The target was a bacterial DUF503 domain-containing protein: MKVGIIRAQLQVPGSRSLKEKRHAIRSLKDKLRSTFQVSVAEVDHQDMLQSAAIGVAFVASDGKNAESRMTKLVDYIENFTGAMVLSIDKEILHEQ

The starting design was a 93-residue minibinder: DAELVRRLKARLESILYQLRGVGGEEAERARAQAQILKQEAEAILKNYAWFEKNKDGLSPRQREKLSSLLEAFARNLEAEAEEAEEAAEEILQ

Co-folded model of the target and the binder:
Amino acid sequence: MKVGIIRAQLQVPGSRSLKEKRHAIRSLKDKLRSTFQVSVAEVDHQDMLQSAAIGVAFVASDGKNAESRMTKLVDYIENFTGAMVLSIDKEILHEQ
Amino acid sequence: DAELVRRLKARLESILYQLRGVGGEEAERARAQAQILKQEAEAILKNYAWFEKNKDGLSPRQREKLSSLLEAFARNLEAEAEEAEEAAEEILQ
């Protein structure tokens, strides 16, 4: 089994409050959870009105499955219309 | 920690049971949210299980990275589960 990790740096333009930012980010988190059955949370920039960092992790049966899910997850995040992606860092963790 | 997430999962299952058969859009939304959070708890537990089995084979950087994520996931789930419980309490009153 492998673990995939994603850190996405996001911009939420037009947000005027932490409440508005949290609403936009919550939509993405809920969609990722329900569609891909992954763990997700905001991991940095919680006090910024227009900036967020999202961490995602998942367990995959093998390397091929991990890469396929990683590709689908990254594509979904990049095309999410509620926030702009500034950068994505991804890594697949292997047993020795 | 994994024990906290197991307890949160049990609390979410209790919400689903208490709202079983309760009608209305609010109850349906509350059940849907509790179900999503239960799925999140299950995903977090899988990641904890993998980490415990494999952490000795990870570099110190990889170990800290995954450990920090697991803590963030558990804290996020706890906050959302508390919101779900408050919503359920309002509905059942």
């Amino acid at each position: 089994m492998k673990v995939g990790i994603i850190r996405a740096q996001l911009q939420v333009p037009g947000s005027r409050s932490l409440k508005e930012k949290r609403h936009a980010i919550r939509s993405l988190k809920d969609k990722l959870r329900s569609t891909f059955q992954v763990s997700v949370a905001e991991v940095d920039h919680q006090d910024m009105l227009q900036s967020a960092a999202i961490g995602v992790a998942f367990v995959a049966s093998d390397g091929k499955n991990a890469e396929s899910r990683m590709t689908k997850l990254v594509d979904y995040i990049e095309n999410f219309t509620g926030a702009m992606v500034l950068s994505i860092d991804k890594e697949i963790l292997h047993e020795q | 920690d994994a024990e906290l997430v197991r307890r949160l999962k049990a609390r979410l299952e209790s919400i689903l049971y208490q709202l079983r058969g309760v009608g209305g859009e609010e109850a349906e939304r509350a059940r849907a949210q509790a179900q999503i959070l239960k799925q999140e708890a299950e995903a977090i537990l899988k990641n904890y299980a993998w980490f415990e089995k494999n952490k000795d084979g990870l570099s110190p950087r990889q170990r800290e990275k995954l450990s920090s994520l697991l803590e963030a996931f558990a804290r996020n789930l706890e906050a959302e589960a508390e919101e779900a419980e408050e919503a359920a309490e309002e509905i059942l009153q």

The site combined the target's strands, including Val3, Ile5, Ser39 and Ala57, with a helix bearing Arg26, Lys29 and Arg33. The binder met it with helices 2 and 3. All structures and binding outcomes here were computed, not measured. Each design was compared with its parent, the best design so far. Below, residues belong to the binder unless assigned to the target.

Leu37→Met with Leu66→Gly was predicted to be highly detrimental to binding, relative to the parent. Leu66 in helix 3 had rested against target Val3 and Leu93, and glycine left no side chain to cover them. Position 37 in helix 2 lost only a glancing contact with target Arg33, making the missing leucine at 66 the likelier cause.

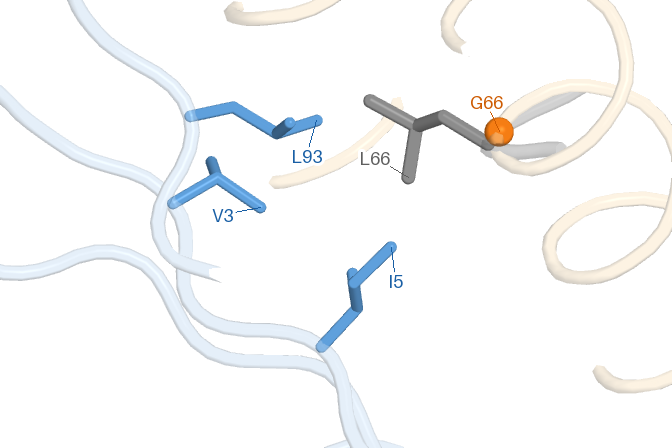
Leu66→Gly near target Val3, Ile5 and Leu93, with the old side chain gray, the new orange and target residues blue. Throughout, dashed lines are the polar contacts of just the one model drawn; the text counts only contacts that most of the models share.

Predicted binding under Asn54→His with Gln62→Asp was preserved. His54 in helix 2 gained a hydrogen bond to target Glu95, while Asp62 in helix 3 traded a hydrogen bond to target Glu91 for a close approach of like charges. Gain and loss may have cancelled, and the parent was kept.

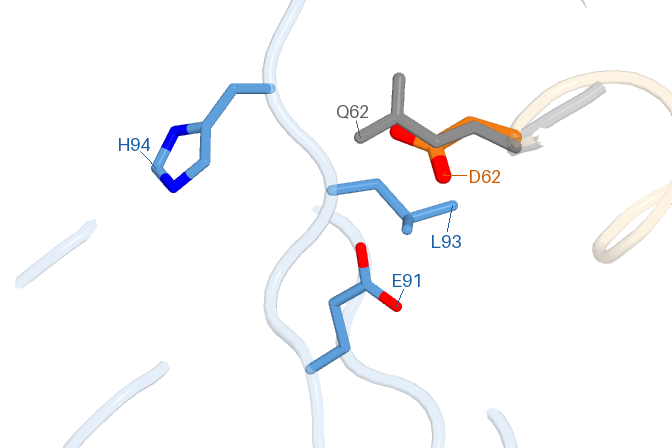
Gln62→Asp beside target Glu91, Leu93 and His94.

Relative to the parent, Glu40→Trp with Phe73→Asn was expected to bind worse. Trp40 in helix 2 gave up a salt bridge to target Arg33. Phe73 in helix 3 had spanned target strand segments 39–41 and 55–57, whereas the smaller, polar asparagine reached only the first.

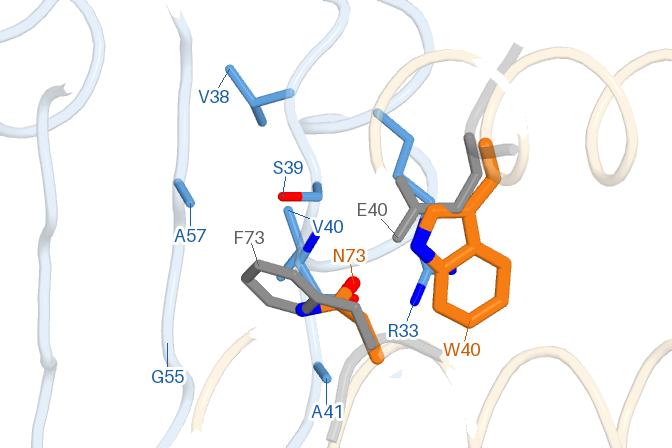
Phe73→Asn and Glu40→Trp among target Arg33, Ser39, Val40 and Ala57.

Leu37→Met with Asn54→Arg was computed to be detrimental. Arg54 formed a salt bridge with target Glu95, and Met37 stayed peripheral, grazing target Arg26. These contacts did not explain the decline.

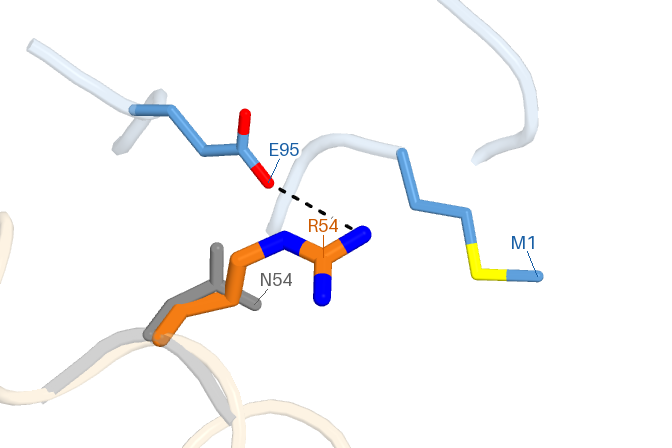
Asn54→Arg near target Met1 and Glu95.

Modelled binding under Glu40→Tyr with Gln62→Phe was severely impaired. Aromatic rings replaced the polar partners of target Arg33 and Glu91. The binder could not be placed reliably on the target, so no new contacts could be interpreted.

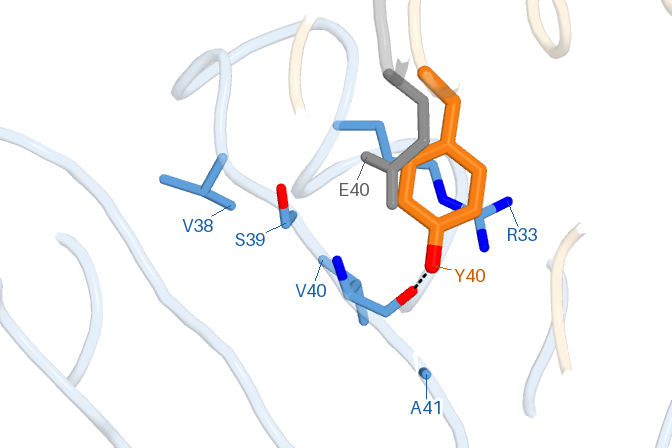
Glu40→Tyr with target Arg33, Ser39 and Val40.

The design carrying Leu37→Phe and Leu69→Ala was predicted to bind worse than its parent. Leu69 in helix 3 had lain over target Ile5 and Gly55, but alanine hardly reached the former. Phe37 only brushed target Arg26, and Glu40 lost its hydrogen bond to the target backbone. Thinner hydrophobic packing plausibly contributed.

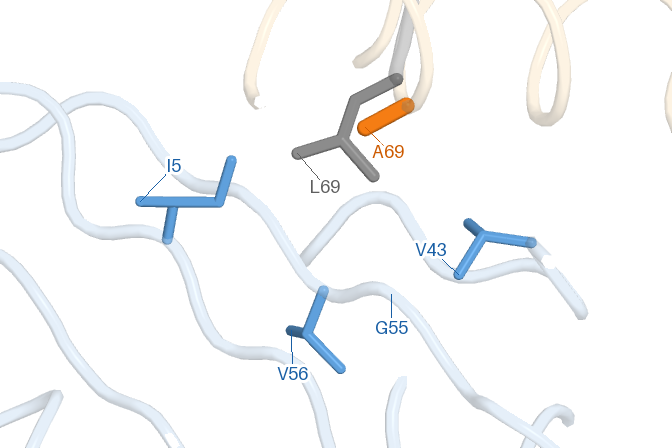
Leu69→Ala facing target Ile5, Val43 and Gly55.

Asn76→Ser, in helix 3, was expected to be neutral for binding. Asparagine had hydrogen-bonded to target Lys29 and leaned on target Ala41, while the shorter serine only skimmed them. That bond appeared dispensable, though the parent was retained.

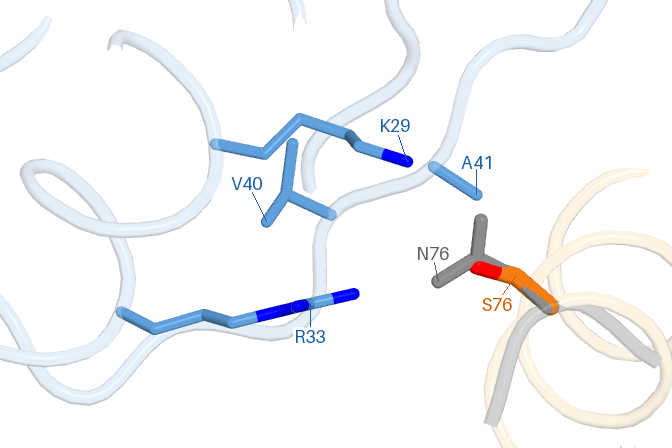
Asn76→Ser near target Lys29, Arg33 and Ala41.

Computed binding under Arg61→Tyr with Asn76→His was greatly impaired. His76 hydrogen-bonded to target Lys29 and Arg33, but nearby Glu80 lost its salt bridge to that lysine. Earlier in helix 3, Tyr61 gave up the salt bridge to target Glu91. The lost charge pairs may have outweighed the added hydrogen bonding.

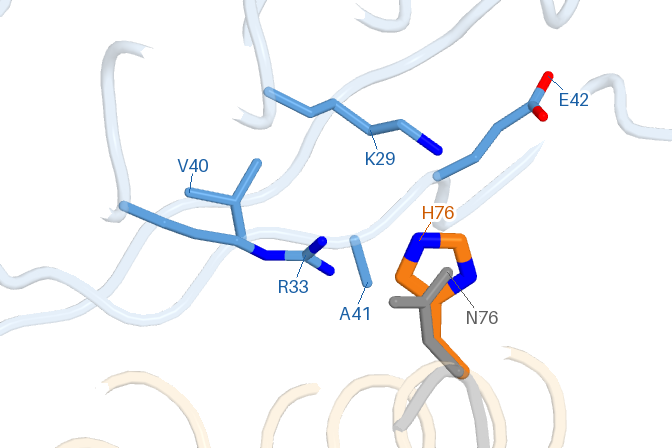
Asn76→His beside target Lys29, Arg33 and Ala41.

Relative to the parent, Asn47→His with Asn54→Tyr was predicted to bind worse. His47 in helix 2 kept the hydrogen bond to target Ser39 and reached target Phe58, while Tyr54 bonded to target Glu95. However, the Ile44 backbone lost its bond to target Ser39, and Trp50 left target Val59, suggesting that the larger residues unsettled the helix.

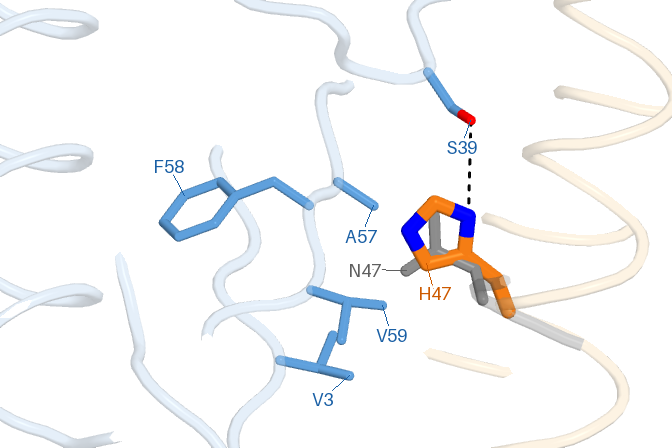
Asn47→His among target Ser39, Ala57 and Phe58.

Ala43→Ser, in helix 2, was predicted to be beneficial for binding. Alanine had sat loosely beside target residues 37–39, whereas serine hydrogen-bonded to both the backbone and side chain of target Ser39. A hydroxyl probably suited this spot by satisfying polar groups with little added bulk. This design became the parent.

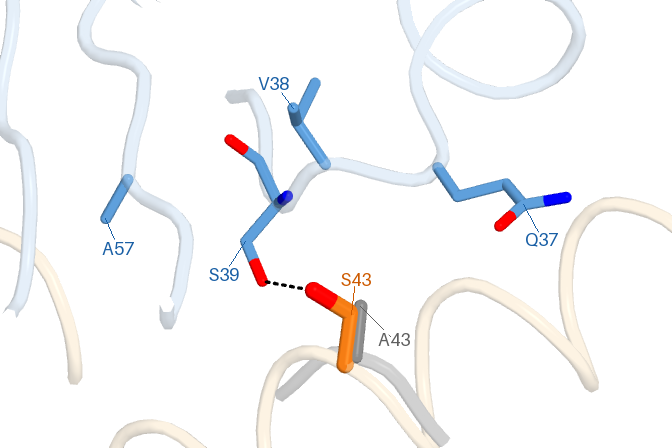
Ala43→Ser alongside target Gln37, Val38 and Ser39.

Modelled binding under Lys65→Arg with Leu69→Met was preserved. In helix 3, Arg65 maintained the salt bridges to target Asp89 and Glu91, and Met69 still covered target Ile5, though no longer target Gly55. Conserving charge and hydrophobic bulk seemed sufficient, but neither mutation was carried forward.

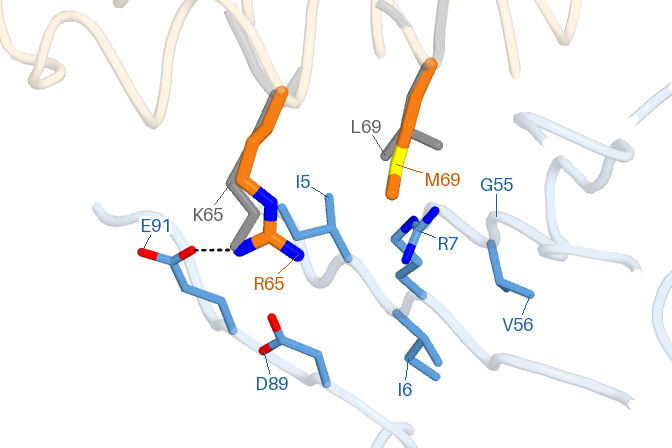
Leu69→Met and Lys65→Arg with target Ile5, Gly55, Asp89 and Glu91.

Ser43→Asp was expected to bind worse than the parent. The hydrogen bonds to target Ser39 disappeared, leaving only faint contact. Unlike a hydroxyl, a charged carboxylate cannot donate a hydrogen bond, which may explain its poor fit.

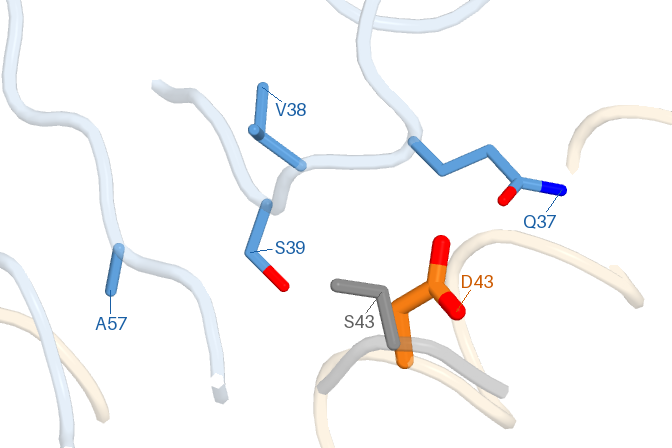
Ser43→Asp near target Gln37, Val38 and Ser39.

Glu80→Trp with Glu83→Ile was computed to be strongly detrimental. In helix 3, Glu80 had paired with target Arg26, Lys29 and Arg33, and Glu83 with target Arg26. Neither hydrophobic replacement held a lasting contact, suggesting that this basic patch needed acidic partners.

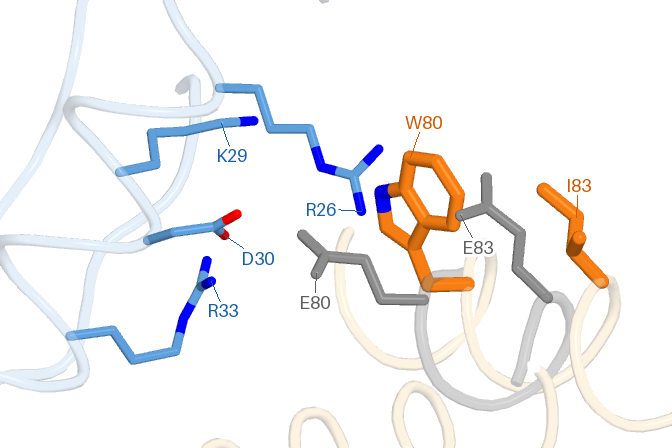
Glu80→Trp and Glu83→Ile opposite target Arg26, Lys29, Asp30 and Arg33.

Predicted binding under Gln39→Leu with Asn76→Ser was improved. In helix 2, Leu39 lightly met target Arg33 and Ser34, where glutamine had made no stable contact, and Ile36 and Ser43 gained packing against the target. Ser76 again dropped the bond to target Lys29. Its earlier neutrality pointed toward Leu39, although that mutation was never tested alone. Both entered the new parent.

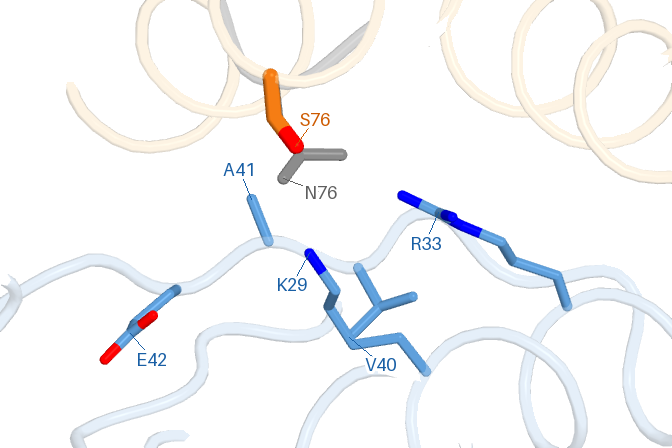
Asn76→Ser with target Lys29, Arg33, Val40 and Ala41.

Relative to this parent, Gln33→Glu was expected to bind about the same. In helix 2, Glu33 turned a marginal contact with target Arg26 into a salt bridge, but also lay near target Asp30. Repulsion may have offset attraction, and the mutation was not kept.

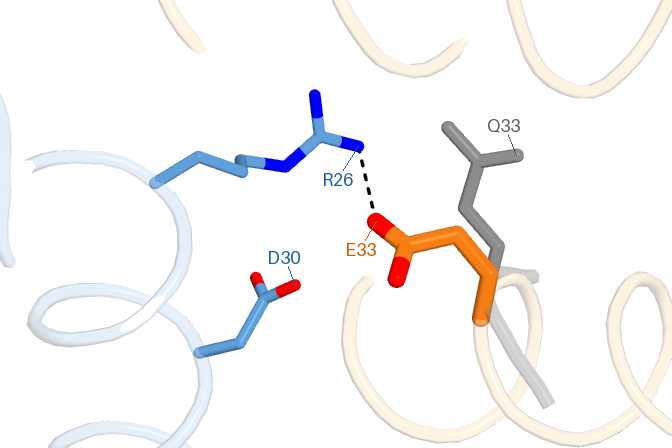
Gln33→Glu beside target Arg26 and Asp30.

Arg29→Glu with Ser43→Ala was predicted to be detrimental. Position 29 in helix 2 made no persistent contact in either form. Ala43 offered target Ser39 a backbone hydrogen bond but lacked the hydroxyl, and Glu80 lost its salt bridge to target Arg26. Undoing the earlier gain from serine was the simplest explanation.

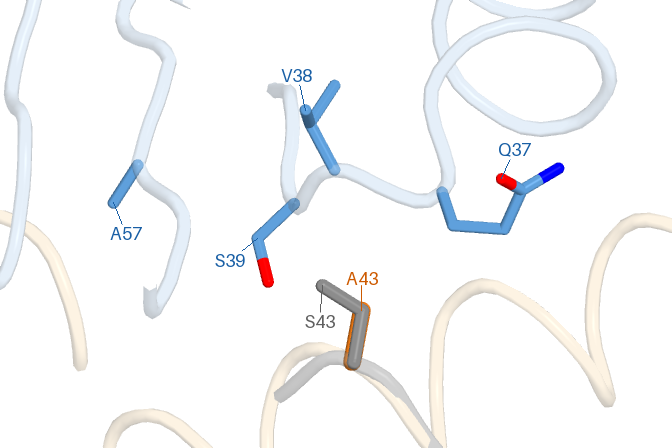
Ser43→Ala facing target Gln37, Val38 and Ser39.

Computed binding under Glu40→Arg was impaired. The salt bridge to target Arg33 gave way to adjacent positive charges, and the hydrogen bond to the backbone of target Val40 vanished. Ile36 and Ser43 also lost packing, so both charge and bulk may have interfered.

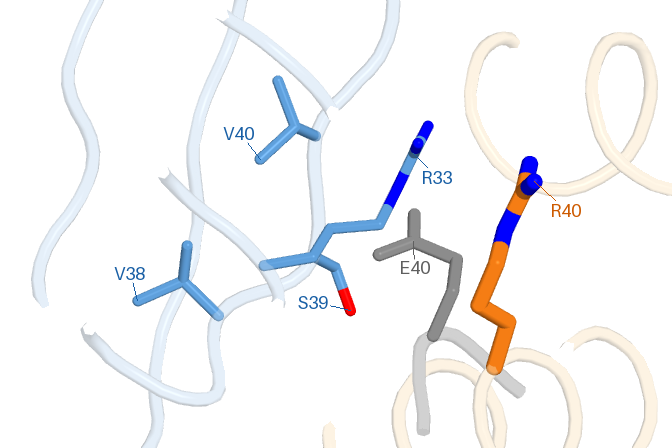
Glu40→Arg near target Arg33, Ser39 and Val40.

Relative to the parent, Glu40→Gly with Lys53→Ala was predicted to bind better. Glycine surrendered the salt bridge to target Arg33, while position 53 in helix 2 had no lasting contact before or after. New hydrogen bonds joined the Ser43 backbone to target Ser39, and Asn47 to the backbone of target Ala57. Removing bulk at 40 may have let the helix settle closer, although neither mutation was isolated. Both were carried forward.

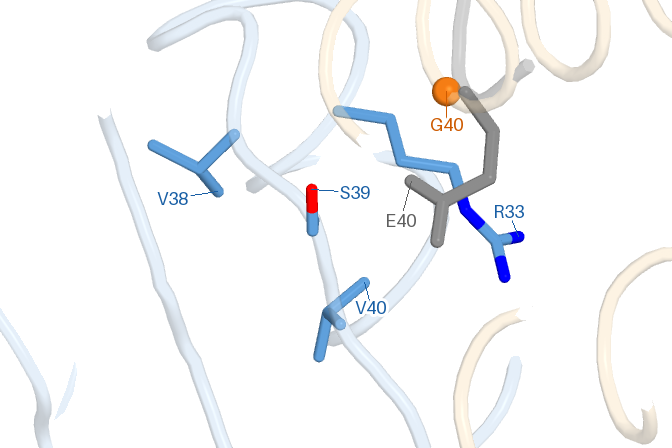
Glu40→Gly alongside target Arg33, Val38, Ser39 and Val40.

Ser43→Met with Phe73→Ile was expected to be highly detrimental. Met43 lay along target residues 37–39 without serine's hydrogen bonds, and the Ile44 backbone also lost its bond to target Ser39. Ile73 failed to reach target residues 55–57, which the ring had covered. Either loss could have mattered.

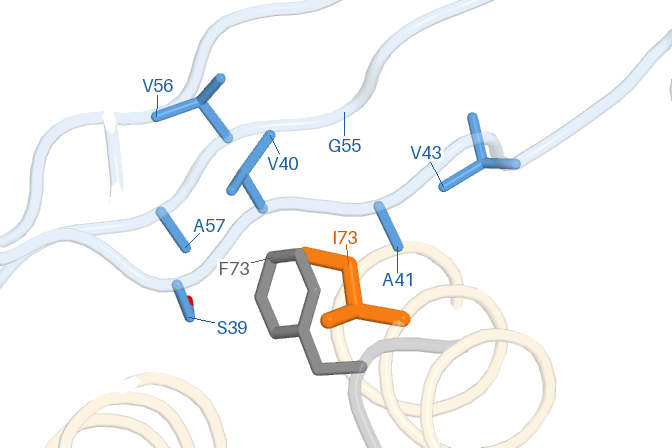
Phe73→Ile over target Ser39, Ala41, Gly55 and Ala57.

The best design combined Gln39→Leu, Glu40→Gly, Ala43→Ser, Lys53→Ala and Asn76→Ser, and was predicted to bind far better than the start, with a confidently modelled interface: DAELVRRLKARLESILYQLRGVGGEEAERARAQAQILKLGAESILKNYAWFEANKDGLSPRQREKLSSLLEAFARSLEAEAEEAEEAAEEILQ

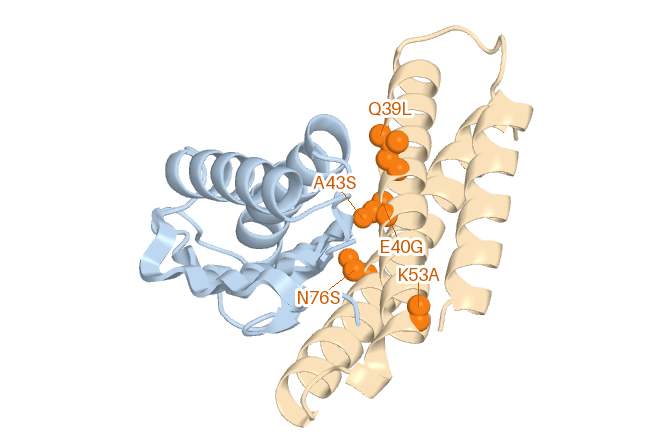
The final complex, with the target pale blue, the binder pale orange and side chains that differ from the start as orange spheres.

Overall, the predictions favored a compact hydrogen-bonding network around target Ser39, supplied by Ser43, Asn47 and the Ile44 backbone. They favored broad hydrophobic cover of the target's strands, with an aromatic ring at 73, leucine at 66 and leucine or methionine at 69. Trp50, never varied, extended that cover to target Val3, Val59 and Leu93. On the flanks, they favored acidic residues at 80 and 83 facing the target's basic helix, and basic residues at 61 and 65 facing target Glu91.

The changes to avoid, though often tested only in pairs, were bulky or positive residues at 40, loss of the hydroxyl at 43, shrinking the hydrophobic side chains and removing the flanking charges. Extra salt bridges at the rim brought no predicted gain in the designs that made them, while the best design did without the one at position 40. Close fit against the target's strands appeared to matter more than that charge pair.